User: What surface does this nanobody cover on its target, a STAS/SEC14 domain-containing protein from Cytophagales?

Target: MQLLASYPYLKLYLHEGAGRALEAQWTGVAASPVLRRATLECIELARAHGVTGWVADDRRLGPVSPVDLSWIYTYVFPLLVQGGVRRFARLEAEDPQTQRVVSRVQEIAAQKLTFELCSFNDPAEARAWACGGSLR

Starting nanobody: QVQLQESGGGLVQPGGSLRLSCIASGRLDSDAEIGWFRQVPGKERTFVSGIFLDDGDPYYVNSVKGRFTISRDRAKNTVYLQMNSLKPEDTAVYYCAAIDFEQAYRYWGQGTQVTVSS

Folding the sequences together gives this model.
Amino acid sequence: MQLLASYPYLKLYLHEGAGRALEAQWTGVAASPVLRRATLECIELARAHGVTGWVADDRRLGPVSPVDLSWIYTYVFPLLVQGGVRRFARLEAEDPQTQRVVSRVQEIAAQKLTFELCSFNDPAEARAWACGGSLR
Amino acid sequence: QVQLQESGGGLVQPGGSLRLSCIASGRLDSDAEIGWFRQVPGKERTFVSGIFLDDGDPYYVNSVKGRFTISRDRAKNTVYLQMNSLKPEDTAVYYCAAIDFEQAYRYWGQGTQVTVSS
Repeated sequence: MQLLASYPYLKLYLHEGAGRALEAQWTGVAASPVLRRATLECIELARAHGVTGWVADDRRLGPVSPVDLSWIYTYVFPLLVQGGVRRFARLEAEDPQTQRVVSRVQEIAAQKLTFELCSFNDPAEARAWACGGSLR
Repeated sequence: QVQLQESGGGLVQPGGSLRLSCIASGRLDSDAEIGWFRQVPGKERTFVSGIFLDDGDPYYVNSVKGRFTISRDRAKNTVYLQMNSLKPEDTAVYYCAAIDFEQAYRYWGQGTQVTVSS
């Protein structure tokens, strides 16, 4: 587990297993311009490290506007798939409202994306699966 | 084509209440969302609250939870933002917006001024 970048609201980690996964660990909510720039930087790092898996650690994520979520799903996630990401692991938000909004937008967006998406409670399971491991 | 029209802004004292209305005309997909944004001069628009049109599931930013309530009247094709316990920091132009995830976010109203002042 290697720390690649650290912001007040987000830490980015690289995980190694059968493949590689980039983990976005949210520790707050960023204003829209900052959030959008951070997700584009995640794309660049994912490509630079040849990742095929993604871990979205949303456990401490605060409320995100549906405009920003729609932008991420419309523009960022297709770039991840284009770059080779095939597994998307999510650690669900602890805030119930944030969990519902993210899950709702995810359900809509999953109809248009070609990656496997799984939700996890255990970070170790999420990371192992995103790196190419098996579900037990 | 969708058009949105806001109303209900005005001047109120701190602790007061206002109800904003957003009337939508035109066709929105069932998975669309209507939301409220606000803008203070010199800053970007910021999200306040939204509601999914298919099941009426509301959501809020932390600074307005417990004070603001978003709701809809399906028969009137109208979304409301009830704003209670208003504070001077709520002073802004409030915009209604519609998100259509099939066609990306497209439609904004013209805005309504809310001023909270003694």

Expert: It covers a largely helical face, with nonpolar P66, V67, V101, V105 and I108 bordered by basic R100, R104 and K112. All structures and binding effects here are computed, not measured. Numbering is sequential along each chain, not an antibody scheme.

User: Each step mutates the reference, the best nanobody so far. Is E33->F + A104->G bad news for binding?

Expert: No, predicted binding rises sharply, and this becomes the reference. In CDR1, F33 meets target P66 as the glutamate did, and a ring plausibly suits proline better than a charge does. In CDR3, G104 grazes target S70 and T74, where alanine had no steady contact. Binder Y59 also gains target V64. Neither mutation can take sole credit.

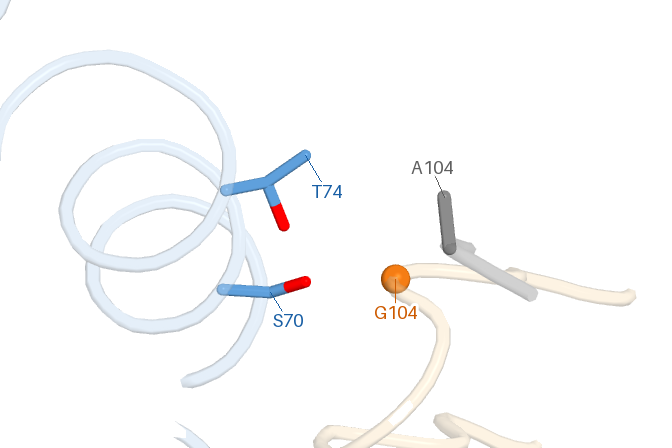
A104->G near target S70 and T74, with the old side chain gray, the new orange and target residues blue. Only one of the repeated predictions is pictured each time, with dashes for its possible hydrogen bonds; some don't hold up in repeat predictions, and the text doesn't count them.

User: True or false: F101->V + E102->P is predicted to bind less tightly than the reference.

Expert: True, much less tightly. In CDR3, valine keeps target V105 and I108 and makes a backbone hydrogen bond to S70, but loses P66. Proline rests against I108, giving up light contact with Q111 and K112. A smaller side chain or a stiffer loop could be responsible.

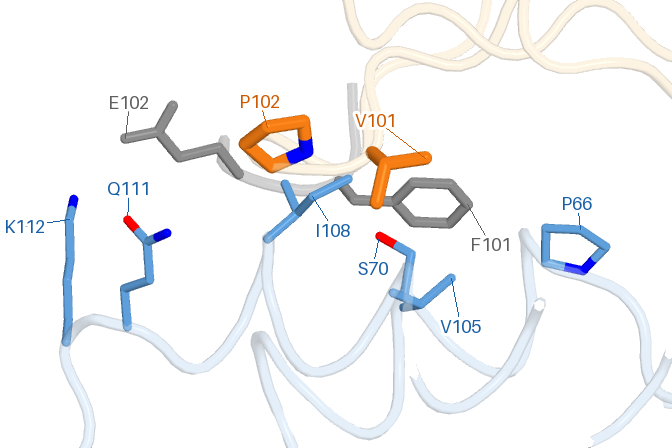
F101->V + E102->P beside target P66, S70, V105, I108 and K112.

User: Should I99->V + E102->T keep, gain or lose binding?

Expert: It is expected to lose binding. CDR3's I99 sits against target P66 and V67, which valine only brushes. T102 makes a backbone hydrogen bond to target K112 but drops the charge that could attract it. Binder Y59 also loses target V64.

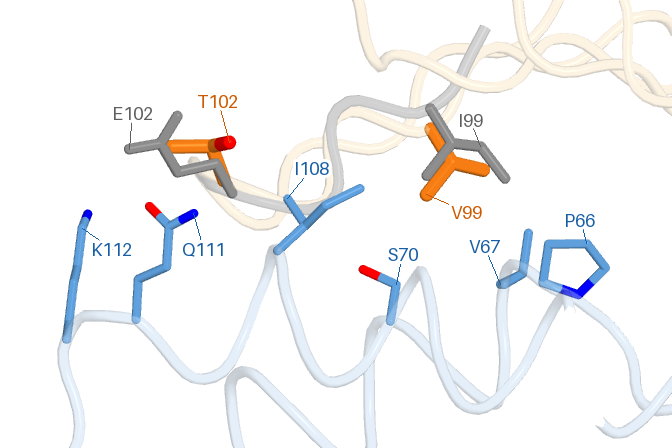
I99->V + E102->T near target P66, V67 and K112.

User: Does Q103->T + R106->E spell trouble?

Expert: No, predicted binding improves, and both mutations join the reference. CDR3's R106 sat near the like charge of target R36. Glutamate forms a salt bridge there and still touches V67, the likeliest explanation, since T103 merely loses a faint contact with target K112. The framework also gains target A31, S65 and a backbone hydrogen bond with S32, while binder F47 and I99 leave target P66.

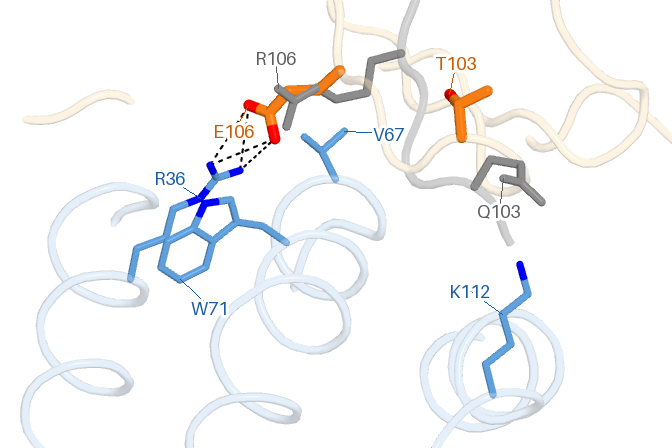
R106->E + Q103->T with target R36, V67, W71 and K112.

User: True or false: I99->V + F101->L weakens predicted binding.

Expert: False, it is roughly equal, so the reference stands. V99 keeps target V67 but loses S70, while L101 keeps V105 and I108 but loses P66 and S70. Leucine apparently covers enough of this nonpolar patch.

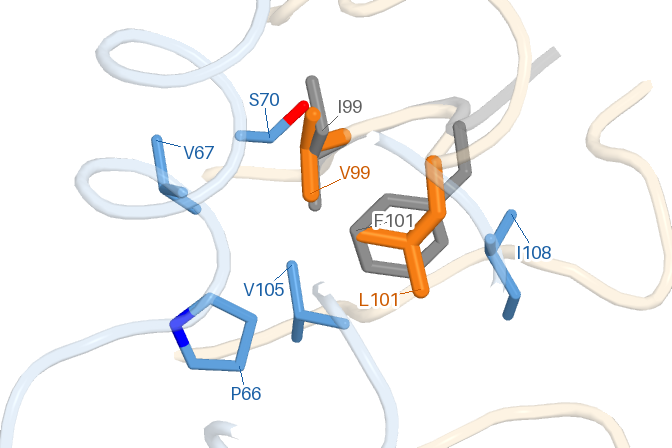
F101->L + I99->V facing target P66, V67, S70, V105 and I108.

User: What is expected of P58->T + E102->P?

Expert: A loss of binding. In CDR2, threonine skims target Q97 and R100 just as proline did. P102 gains a backbone hydrogen bond to target K112, where glutamate has no steady contact in this reference. These contacts don't explain the loss.

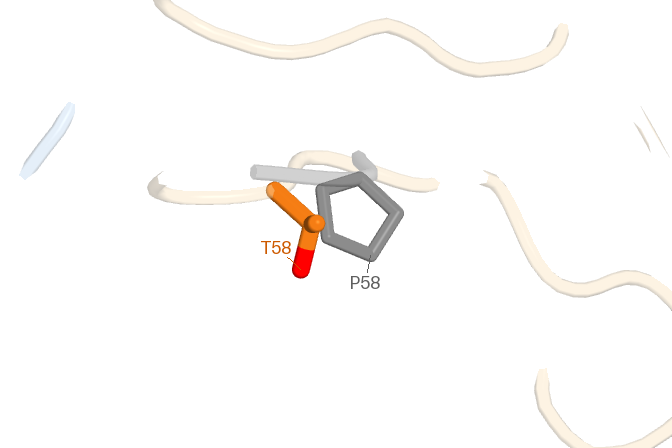
P58->T, with no target residue close enough to draw.

User: Is P58->T + I99->V bad news?

Expert: No, the prediction is neutral. T58 still skims target Q97 and R100, and V99 keeps V67 and S70. That makes E102->P the likelier cause of the previous loss, perhaps by constraining CDR3.

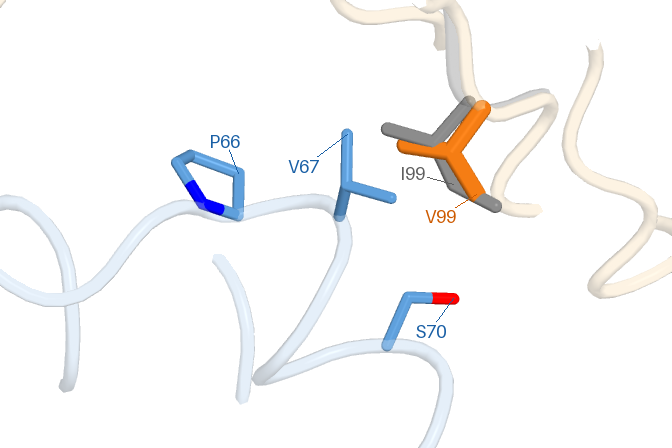
I99->V beside target P66, V67 and S70.

User: True or false: D54->W + Y59->L binds less tightly in the model.

Expert: True, predicted binding falls. In CDR2, W54 leans on target R104, which aspartate only grazed. L59 keeps target P66, Q97 and V101 but loses P63, V64 and tyrosine's hydrogen bond to the V64 backbone. Leucine is shorter and has no hydroxyl, which probably matters.

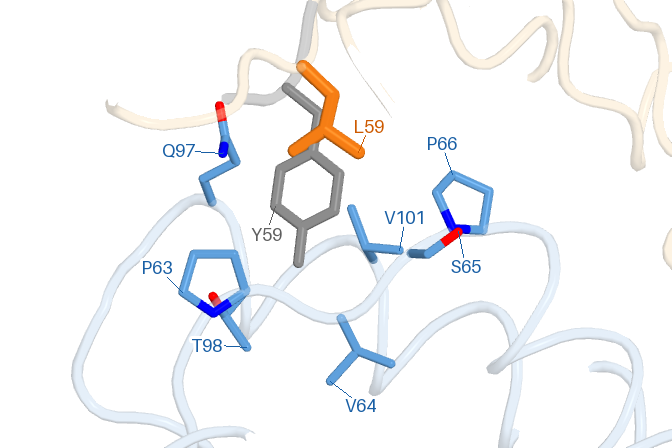
Y59->L among target P63, V64, P66, Q97 and V101.

User: Would I99->V + Y105->E keep, gain or lose binding?

Expert: It is predicted to keep it. V99 retains target V67 and S70, and CDR3 position 105 has no steady target contact with either side chain.

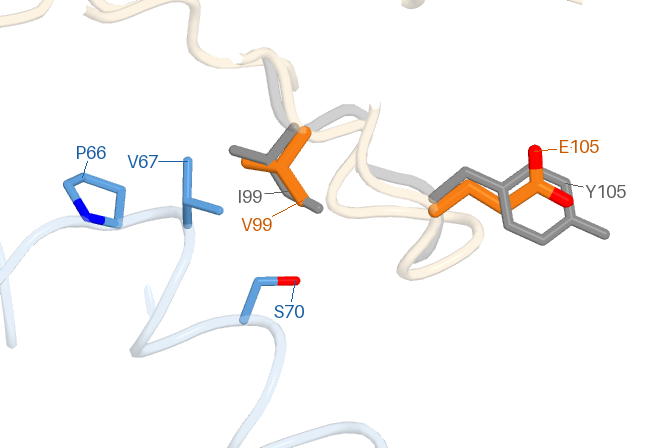
I99->V + Y105->E, with target P66, V67 and S70.

User: Does L28->T + I99->V hurt?

Expert: No, computed binding is about the same. CDR1 position 28 stays off the interface, and V99 holds target V67, though not S70.

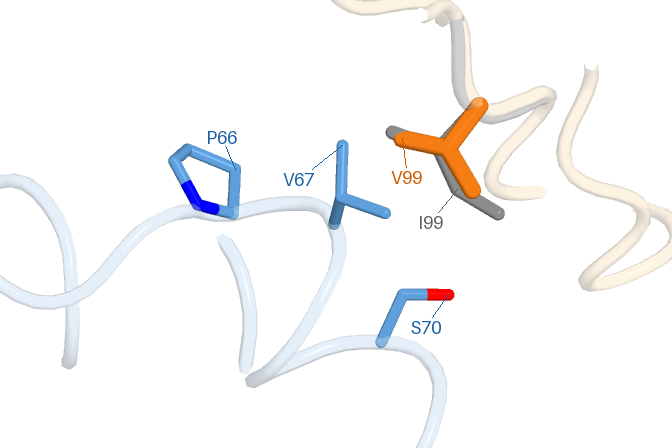
I99->V next to target P66, V67 and S70.

User: True or false: D55->E + E106->R lowers predicted binding.

Expert: True, it is expected to bind less tightly. CDR2's E55 preserves the salt bridge to target R104. R106 still touches target V67 but cannot pair with R36, and framework contacts with target A31, S32 and S65 recede. This supports an acid at 106.

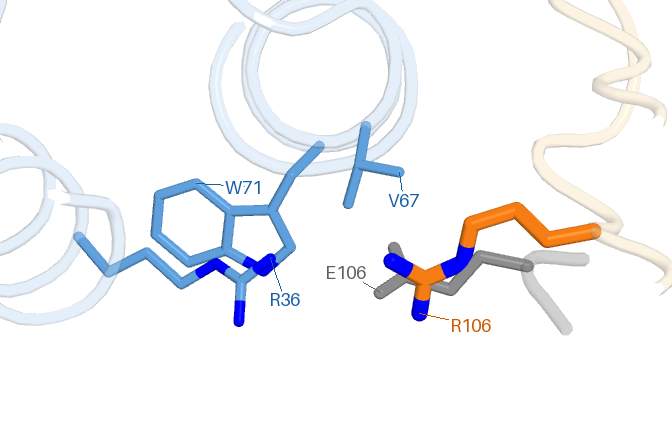
E106->R near target R36, V67 and W71.

User: How should F52->M + Y59->H fare?

Expert: It is predicted to lose a great deal of binding. CDR2's F52 spans target P66, V101, R104 and V105, whereas methionine keeps only R104. H59 keeps target Q97 and V101 but loses P63, P66 and V64, hydrogen bond included. Withdrawing both side chains from P66 may be especially costly.

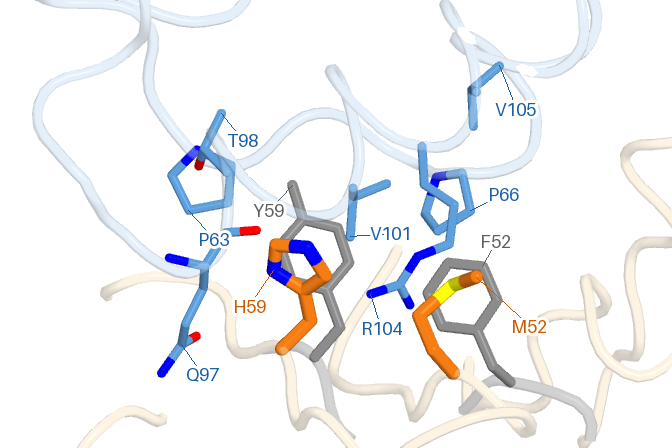
Y59->H + F52->M around target P63, P66, Q97, V101, R104 and V105.

User: Is D57->Q + F101->L bad news?

Expert: No, predicted binding hardly moves. CDR2's D57 forms salt bridges with target R100 and R104, which glutamine trades for a hydrogen bond to R104. L101 again holds target V105 and I108. The charge at 57 seems dispensable.

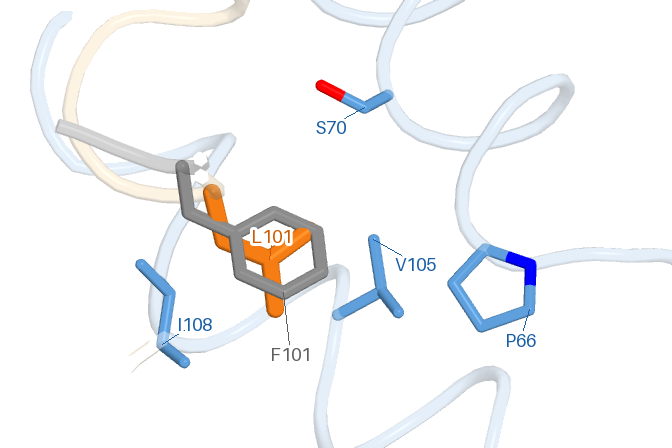
F101->L beside target P66, S70, V105 and I108.

User: True or false: F52->V + D57->N is modelled as a weaker binder.

Expert: False, predicted binding is roughly equal. V52 keeps only target R104, and N57 touches R100 without a salt bridge. Binder D31 now pairs with target R104 and binder F47 reaches P66, which may compensate, but the contacts don't fully explain this tolerance.

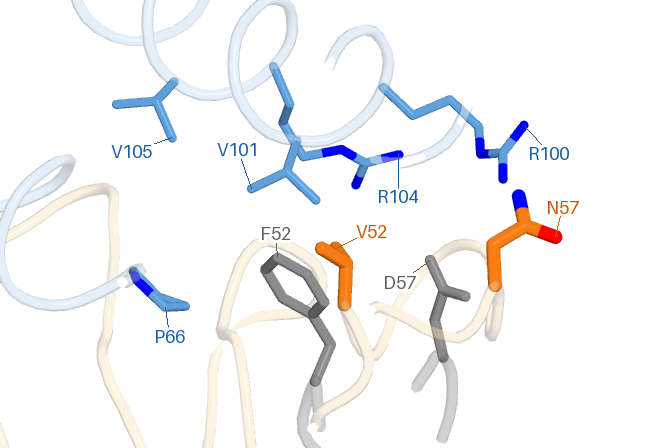
F52->V + D57->N near target P66, R100, V101, R104 and V105.

User: Keep, gain or lose for F52->Y + P58->L?

Expert: A large loss is expected. Y52 keeps target P66 and R104 but loses V101 and V105, while L58 brushes only Q97. Binder Y59 also slips off target P63. The added hydroxyl may fit this nonpolar spot poorly, or leucine may disturb CDR2.

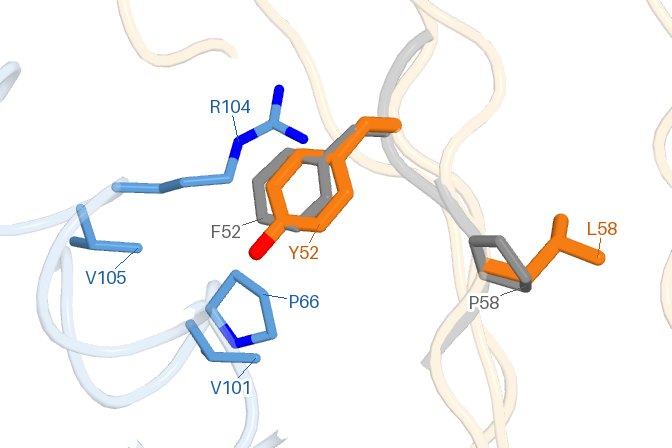
F52->Y + P58->L with target P66, V101, R104 and V105.

User: Is D57->E + Y59->R bad for binding?

Expert: Yes, predicted binding suffers badly. E57 keeps the salt bridges to target R100 and R104, so suspicion falls on R59. It loses target P63, V64 and P66, along with the hydrogen bond, and puts a positive charge near R100.

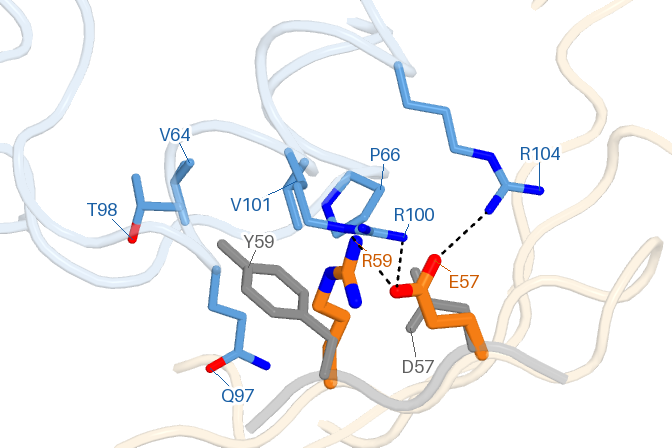
Y59->R + D57->E among target V64, P66, Q97, R100 and R104.

User: True or false: D29->S + G56->D reduces computed binding.

Expert: False, it is about equal. Neither position, in CDR1 and CDR2 respectively, steadily touches the target before or after.

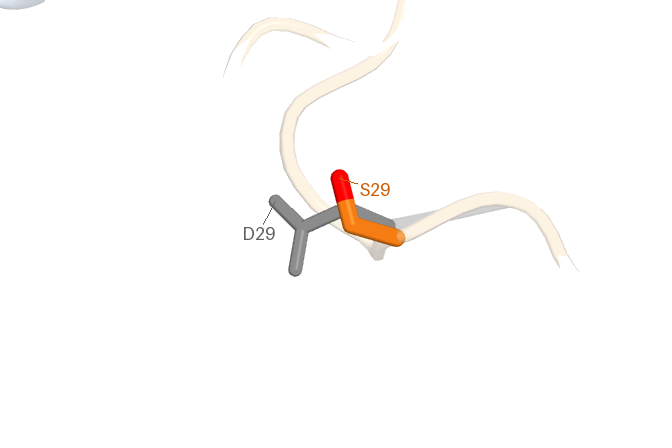
D29->S, with no target residue near enough to show.

User: What is the forecast for F52->L + I99->F?

Expert: A large predicted loss. L52 keeps target V101 and R104 but loses P66 and V105. F99 still meets target V67 and S70, while the framework loses target A31 and S32. Since valine at 52 can be tolerated, the bulkier ring at 99 may be shifting the nanobody, though it is not tested alone.

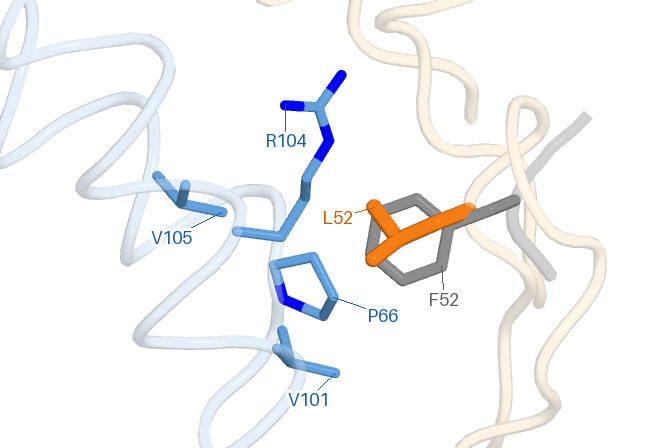
F52->L facing target P66, V101, R104 and V105.

User: Which design comes out best overall?

Expert: The one carrying E33->F + Q103->T + A104->G + R106->E. It is predicted to bind far better than the start, with a confidently modelled interface.

Final nanobody: QVQLQESGGGLVQPGGSLRLSCIASGRLDSDAFIGWFRQVPGKERTFVSGIFLDDGDPYYVNSVKGRFTISRDRAKNTVYLQMNSLKPEDTAVYYCAAIDFETGYEYWGQGTQVTVSS

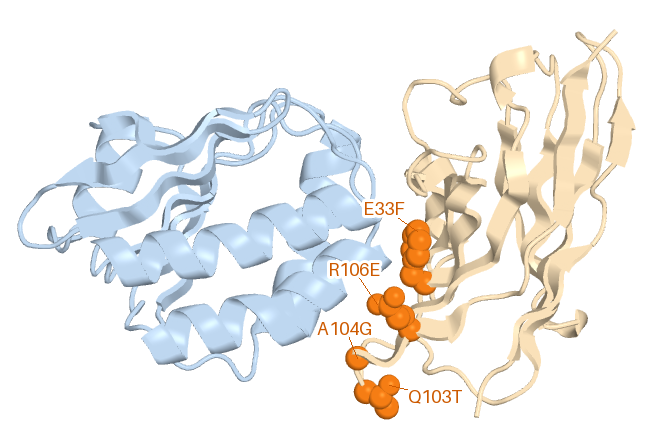
The whole final complex, target pale blue and binder pale orange, with side chains that differ from the start as orange spheres.

User: What does this target want from a binder?

Expert: The predictions favor nonpolar cover for its P66, V67, V101, V105 and I108. On the binder, that means F33 (introduced together with G104), F52, isoleucine or valine at 99, and phenylalanine or leucine at 101. They favor tyrosine at 59, which combines a broad ring with a hydrogen bond to the target's V64 backbone. At the edges, they favor an acid at binder 106 facing target R36. Binder D55 and D57 pair with the target's R104 and R100 region, though 57 tolerates neutral amides.

Because the mutations come in pairs, individual blame is inferred. Still, the predictions argue against arginine at binder 59 or 106, leucine or histidine at 59, proline at 102 and, less certainly, phenylalanine at 99. Position 52 is safest as phenylalanine: the valine variant holds level, but those with methionine, tyrosine or leucine all fare much worse.